The target is a HEAT repeat domain-containing protein from Pseudomonas: MSLLYQDPSMNHDKASTLLAEGKETDVIAALISIGLNETDGAWAQNTCLHYLNSENENVASAAITALGHVARRHGQLEIEKVLAAFERAKARFPSLEPVISDTLEDIELFT

The starting binder is a 76-residue minibinder: SDEERELMEKFLEEYAEKYLKKSKKERKELFDELWEEILEEIKKRLENVKDPKKIESIADTFFVSVKQEIRARARQ

In silico complex, binder last:
């Protein structure tokens, strides 16, 4: 199935339900939708920061990616807070360095 | 899919080398241009989709994929 024909968006209630259920694939999908579609930027940021603390590297990676989406769509983040969280995530999961680097460029470009 | 691959190649041919040559400030302008072109192309290919939010969501996902590939090529 082509990416051109898939719609990753979900409403706030659906995203919240998937996060609460906690299944890895559902949490990842919810985080990406939160970054792309949520209208409350502060809530979106803080939700992504919470999941950046996950012991699941794939969930943490999705949270990082979603913060880049929040930066692009909302034009602002609590930059120092996000940078500190990225440093902690990189220390825990060094393999996240490329996604952190890409996301930092988005933050620099769009905030 | 073949359609997705062709579209990805189109944007990479136009934008990947420009990205390498641009300063960080210029890269913002480049990505803004890329976004608009992706959005226009998605609208054209999905003319039967009437919900503009769905069009934007699909375009956002494709834009993320193109940026990721551009950045991956820049790291080589």

The site combines the target's N-terminal loop, S2 to S9, with a helical surface bearing H69, R72, the acidic D102, E105, D106 and E108, and the hydrophobic L109 and F110. All structures and shifts in binding here are computed, with none measured. Each variant is built on the best design so far, the incumbent, and compared with it. Residues belong to the binder unless marked as the target's.

Problem: S1, at the binder's tip, grazes target S2, and I42 in helix 2 rests against target L4. Would S1F+I42L likely compromise the binder's hold?

Solution: Unlikely; the predicted hold stays about the same, and the incumbent remains. F1 finds no lasting partner and L42 only brushes target Y5, so neither hydrophobic side chain seems to add much.

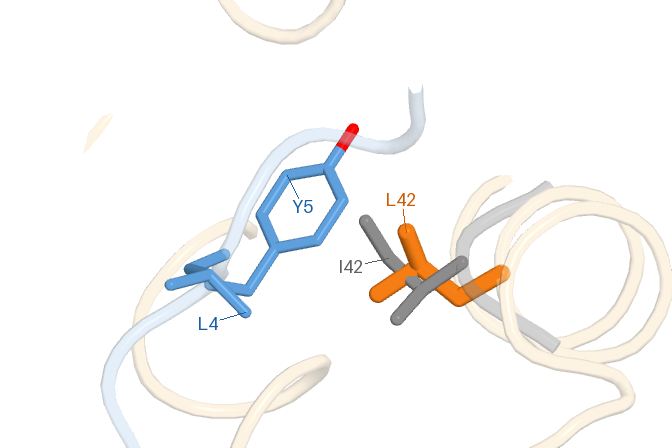
I42L near target L4 and Y5, with the old side chain gray, the new one orange and target residues blue. Each close-up shows one of several predicted models, with close polar atoms joined by dashes; the text counts only contacts that most of the models share.

Problem: E4 in helix 1 hydrogen-bonds to the backbone of target L3. R71 in helix 3 lies against target D102 and forms salt bridges with target E105 and D106. True or false: E4D+R71E and the incumbent bind about equally?

Solution: False; the variant is predicted to bind far worse, with no reliable placement. Glutamate among three target acids probably repels them, though the shorter D4 may also contribute.

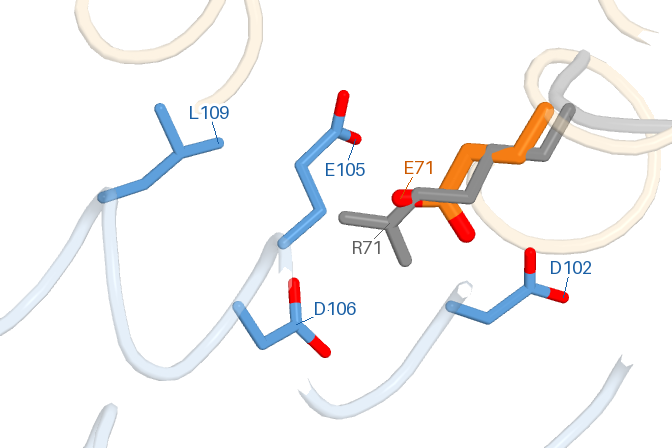
R71E laid onto the earlier pose, near target D102, E105, D106 and L109.

Problem: R27 in helix 2 forms a salt bridge with target E105. Does R27K compromise binding?

Solution: No, it is a predicted improvement and becomes the incumbent. K27 keeps the bridge and also rests against target L109. Lysine's flexible carbon chain plausibly suits a spot where an acid adjoins a hydrophobic residue.

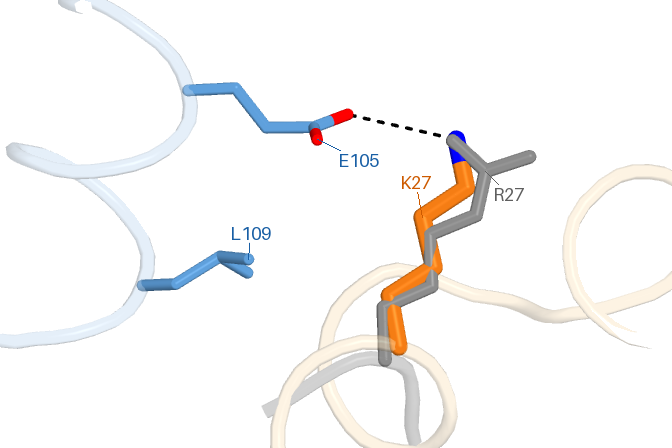
R27K beside target E105 and L109.

Problem: In helix 3, R71 bridges to target E105 and D106, and R75 to target D102. Does R71H+R75K leave binding intact?

Solution: No, modelled binding is badly impaired and the pose becomes uncertain. Histidine is shorter and mostly neutral, so it may serve these acids poorly, but its effect cannot be separated from that of K75.

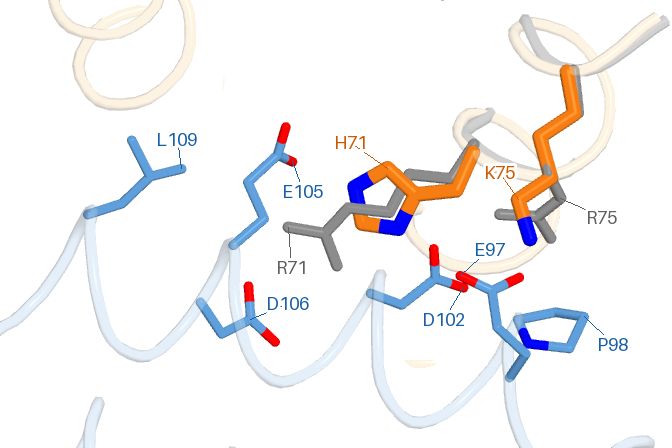
R71H+R75K laid onto the earlier pose, near target D102, E105 and D106.

Problem: R45 in helix 2 leans on target Y5, while R71 engages the three acids. Could you tell me whether R45W+R71Q loses or gains affinity?

Solution: It loses a great deal of predicted affinity. W45 touches target L4 instead, and Q71 keeps just a hydrogen bond to target D106. Y19 and K27 also lose packing. One hydrogen bond apparently cannot replace arginine's broad contact, although W45 may share the blame.

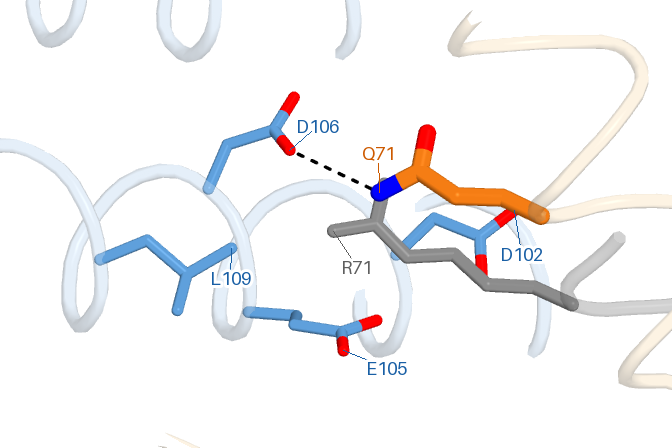
R71Q near target D102, E105, D106 and L109.

Problem: Q68 in helix 3 has no consistent contact with the target. Would Q68I likely weaken the hold?

Solution: Unlikely; the computed hold is much the same, and the incumbent stays. I68 finds no partner either, which probably explains the tie.

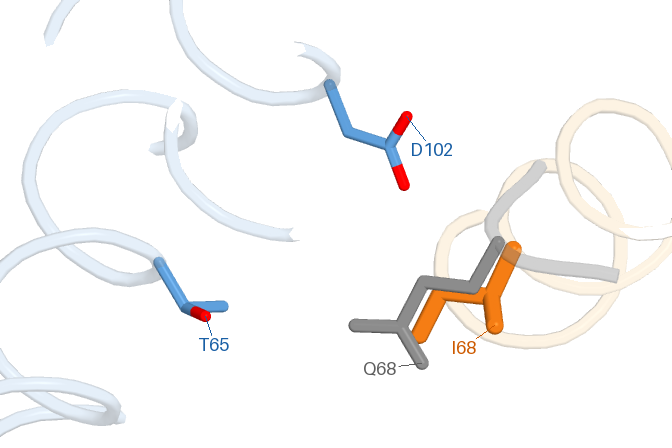
Q68I near target T65 and D102.

Problem: I42 has no stable target contact in the incumbent, while F63 in helix 3 lies against target R72. True or false: I42M+F63D binds about as well?

Solution: False; predicted binding is far worse, and no dependable pose emerges. Aspartate might seem a natural partner for arginine, but it removes a broad ring that may support both the interface and the fold. The part played by M42 is unknown.

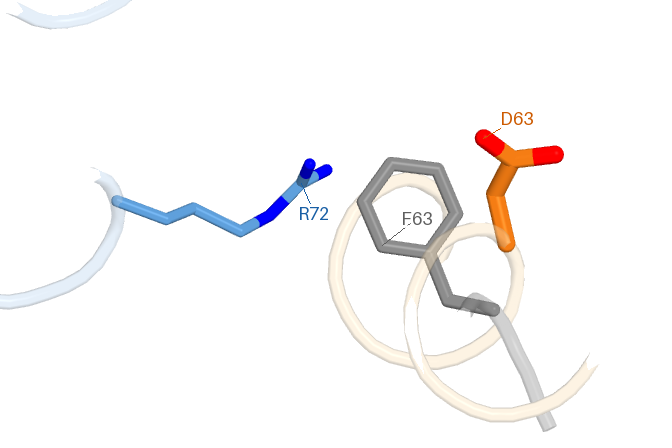
F63D beside target R72.

Problem: Y19 in helix 1 touches and hydrogen-bonds to target E105, and I58 in helix 3 sits against target Y5 and D7. Does Y19R+I58G compromise binding?

Solution: Yes, severely in the prediction, which cannot settle on a pose. Glycine removes the side chain supporting the target's loop and tends to destabilize helices. Losing the Y19 ring could matter too.

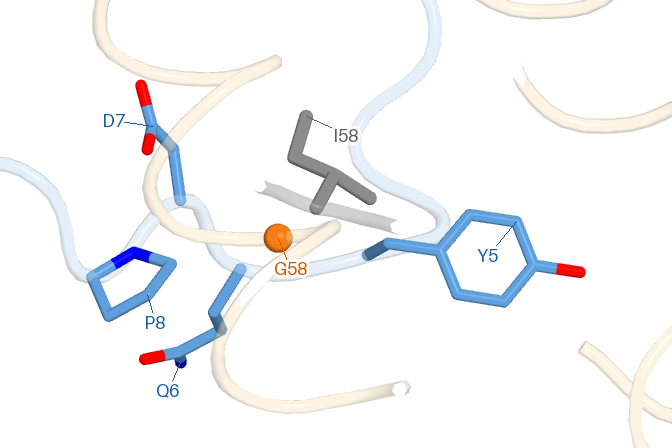
I58G laid onto the earlier pose, near target Y5, Q6, D7 and P8.

Problem: K54 in helix 3 touches target D7. Does K54Q leave binding intact?

Solution: Yes, predicted binding is essentially untouched, and the incumbent stays. Q54 keeps the contact and hydrogen-bonds to target D7, suggesting that a neutral polar group suffices here.

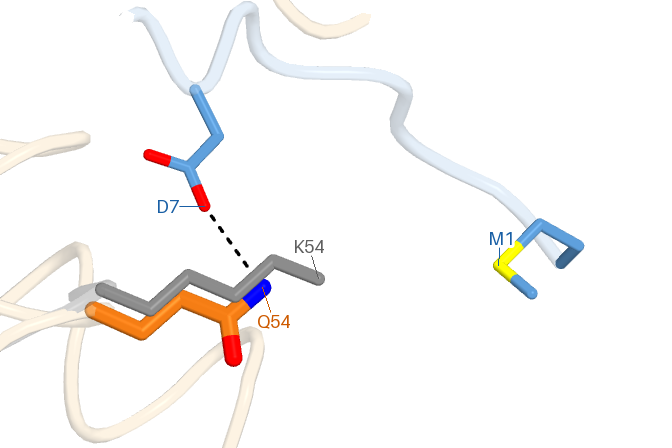
K54Q near target M1 and D7.

Problem: W35 in helix 2 just brushes target R72. Could you say whether W35R loses or gains affinity?

Solution: It loses predicted affinity. R35 puts a positive charge near target R72, so repulsion is a likely cause, perhaps along with lost tryptophan packing inside the binder.

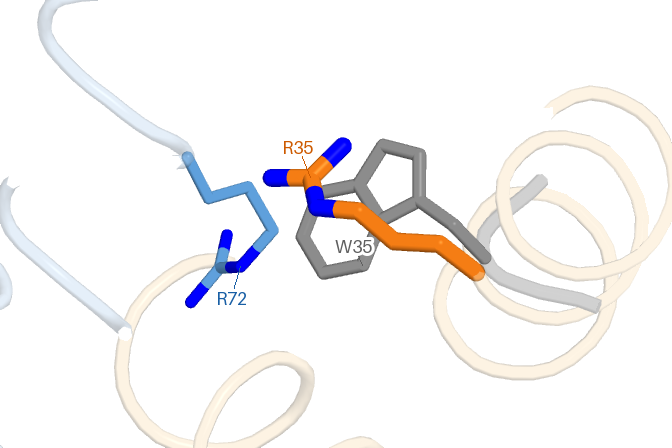
W35R beside target R72.

Problem: Q68 has no regular partner, while R71 holds salt bridges to target E105 and D106. Would Q68K+R71Y likely compromise the hold?

Solution: Unlikely; the hold is predicted to tighten greatly, and this becomes the incumbent. Y71 lies across target D102, E105 and D106 and hydrogen-bonds to D106, while K68 grazes target D102. K67 also no longer crowds the like charge of target R72. A broad ring with a polar tip may suit this patch, though neither change is tested alone.

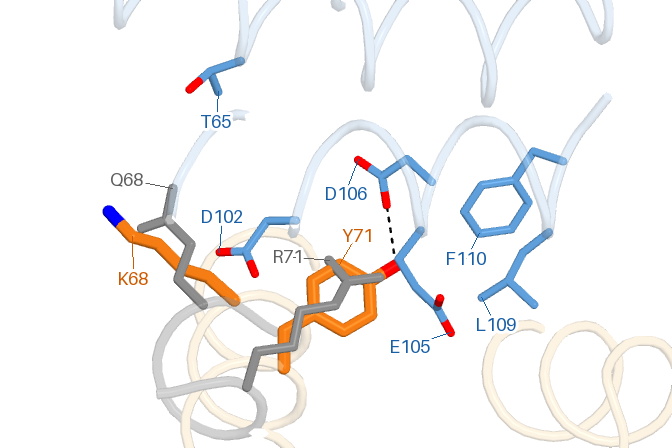
Q68K+R71Y near target D102, E105 and D106.

Problem: E4 touches target S2 and L4 and hydrogen-bonds to the backbone of target L3. K28 in helix 2 rests on target F110. True or false: E4F+K28F and the incumbent bind about equally?

Solution: False; the variant is expected to bind far worse, in a different pose. F28 still meets target F110, but F4 loses hold of the loop. Phenylalanine cannot make glutamate's hydrogen bond, which may be the larger problem.

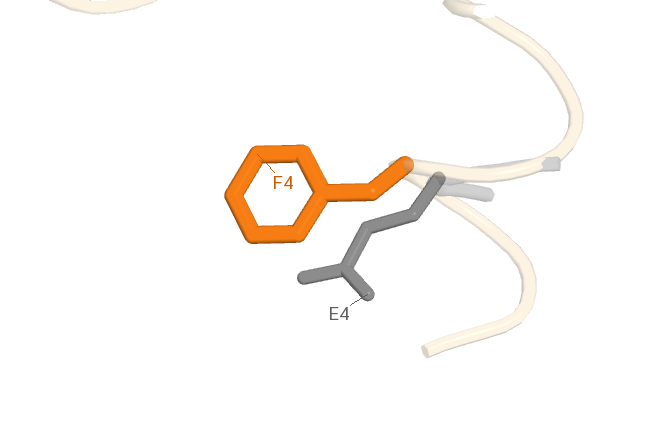
E4F with the old binder laid onto the new pose, where no target residue is close enough to draw.

Problem: K27 pairs with target E105 and touches target L109, while S65 in helix 3 has no lasting target contact. Does K27V+S65M compromise binding?

Solution: Yes, the predicted loss is large. V27 still touches target L109 but cannot form the salt bridge, and K28 slips off target F110. M65 gains no partner. The missing charge is a plausible cause, though it is not isolated.

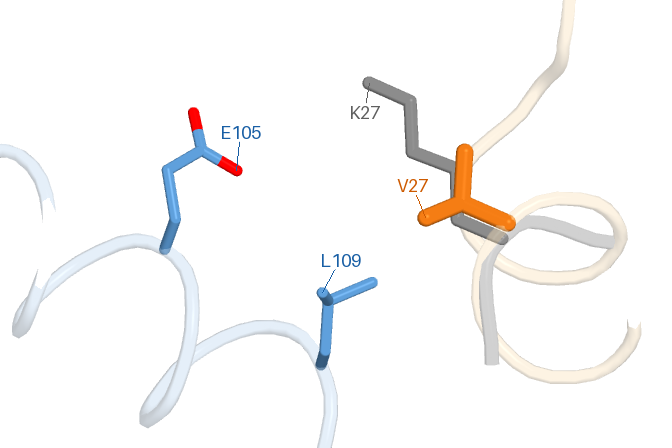
K27V beside target E105 and L109.

Problem: F63 lies against target R72, and S65 remains without a target partner. Does F63Y+S65A leave binding intact?

Solution: No, it impairs modelled binding. Y63 still meets target R72, and A65 grazes target L3. These contacts do not explain the decline.

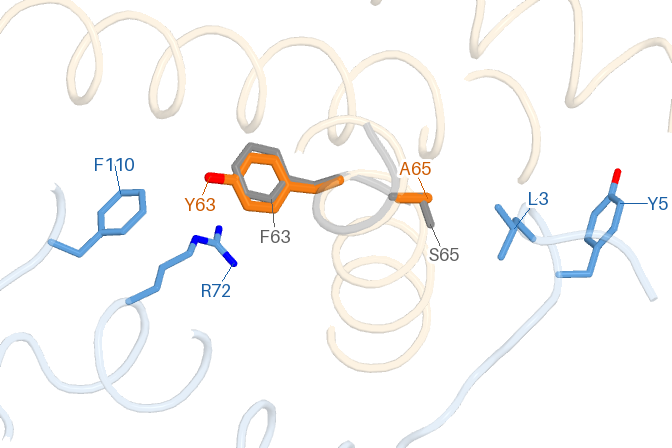
F63Y+S65A near target L3, Y5, R72 and F110.

Problem: K24 in helix 2 forms a salt bridge with target E108, and Y71 covers the acidic patch, hydrogen-bonding to target D106. I'd be grateful to know whether K24R+Y71F loses or gains affinity.

Solution: Predicted affinity falls sharply. R24 keeps its bridge. F71 touches target D102, E105 and L109 but loses target D106, and the K27 salt bridge disappears. This points to the importance of tyrosine's hydroxyl, although R24 cannot be excluded.

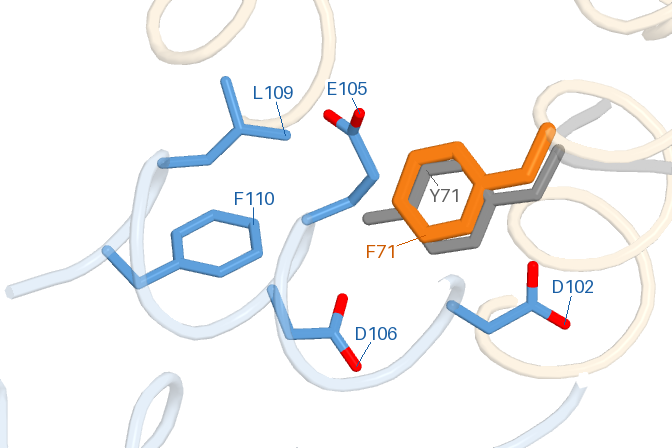
Y71F near target D102, E105, D106, L109 and F110.

Problem: In helix 3, S57 hydrogen-bonds to target D7, and F62 has no consistent target contact in the incumbent. Would S57R+F62A likely loosen the hold?

Solution: Unlikely; the predicted hold tightens, making this the incumbent. R57 forms a salt bridge with target D7 and hydrogen-bonds to target S9, while A62 touches target L4. E4, I42 and R45 gain contacts with target Y5. Arginine's reach and the room left by alanine may together seat the loop better.

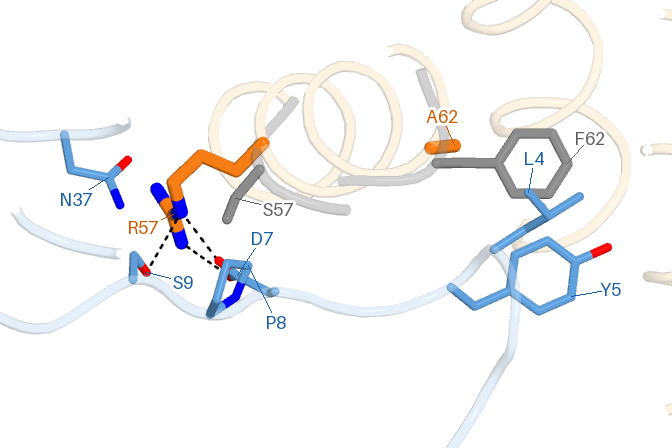
S57R+F62A near target L4, Y5, D7, P8, S9 and N37.

The best design carries R27K, S57R, F62A, Q68K and R71Y, and is predicted to bind far better than the start, with a confidently modelled interface: SDEERELMEKFLEEYAEKYLKKSKKEKKELFDELWEEILEEIKKRLENVKDPKKIERIADTAFVSVKKEIYARARQ

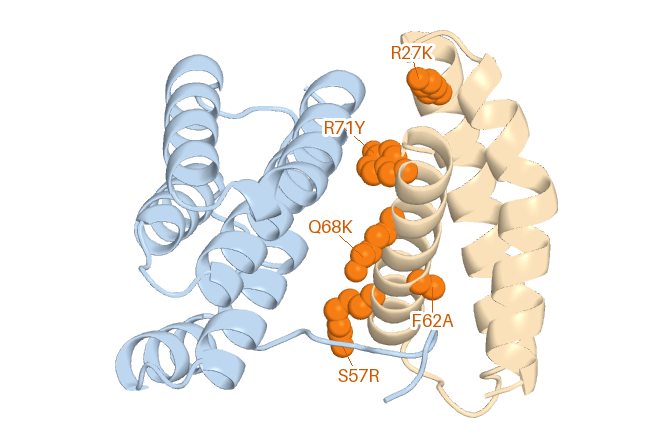
The final complex, with the target pale blue, the binder pale orange and side chains that differ from the start as orange spheres.

On the target's acidic helix, the predictions favor a side chain at binder position 71 that both covers the patch and hydrogen-bonds to target D106, with tyrosine, alongside K68, the best tried. Around it they favor K27 spanning target E105 and L109, while Y19, K24, K67 and R75 supply further polar contacts. Near target R72, they favor keeping F63 and W35.

On the target's loop, the predictions favor E4 for backbone hydrogen bonds, hydrophobic I58 against target Y5 and D7, and long, positive R57 together with small A62. Positions 1, 42, 54 and 68 tolerate some variation.

They disfavor arginine at 35, beside target R72. Variants with glutamate, histidine, glutamine or phenylalanine at 71, valine at 27, glycine at 58, or a replacement for E4 or F63 also fare worse, though each carries a second change that may share responsibility.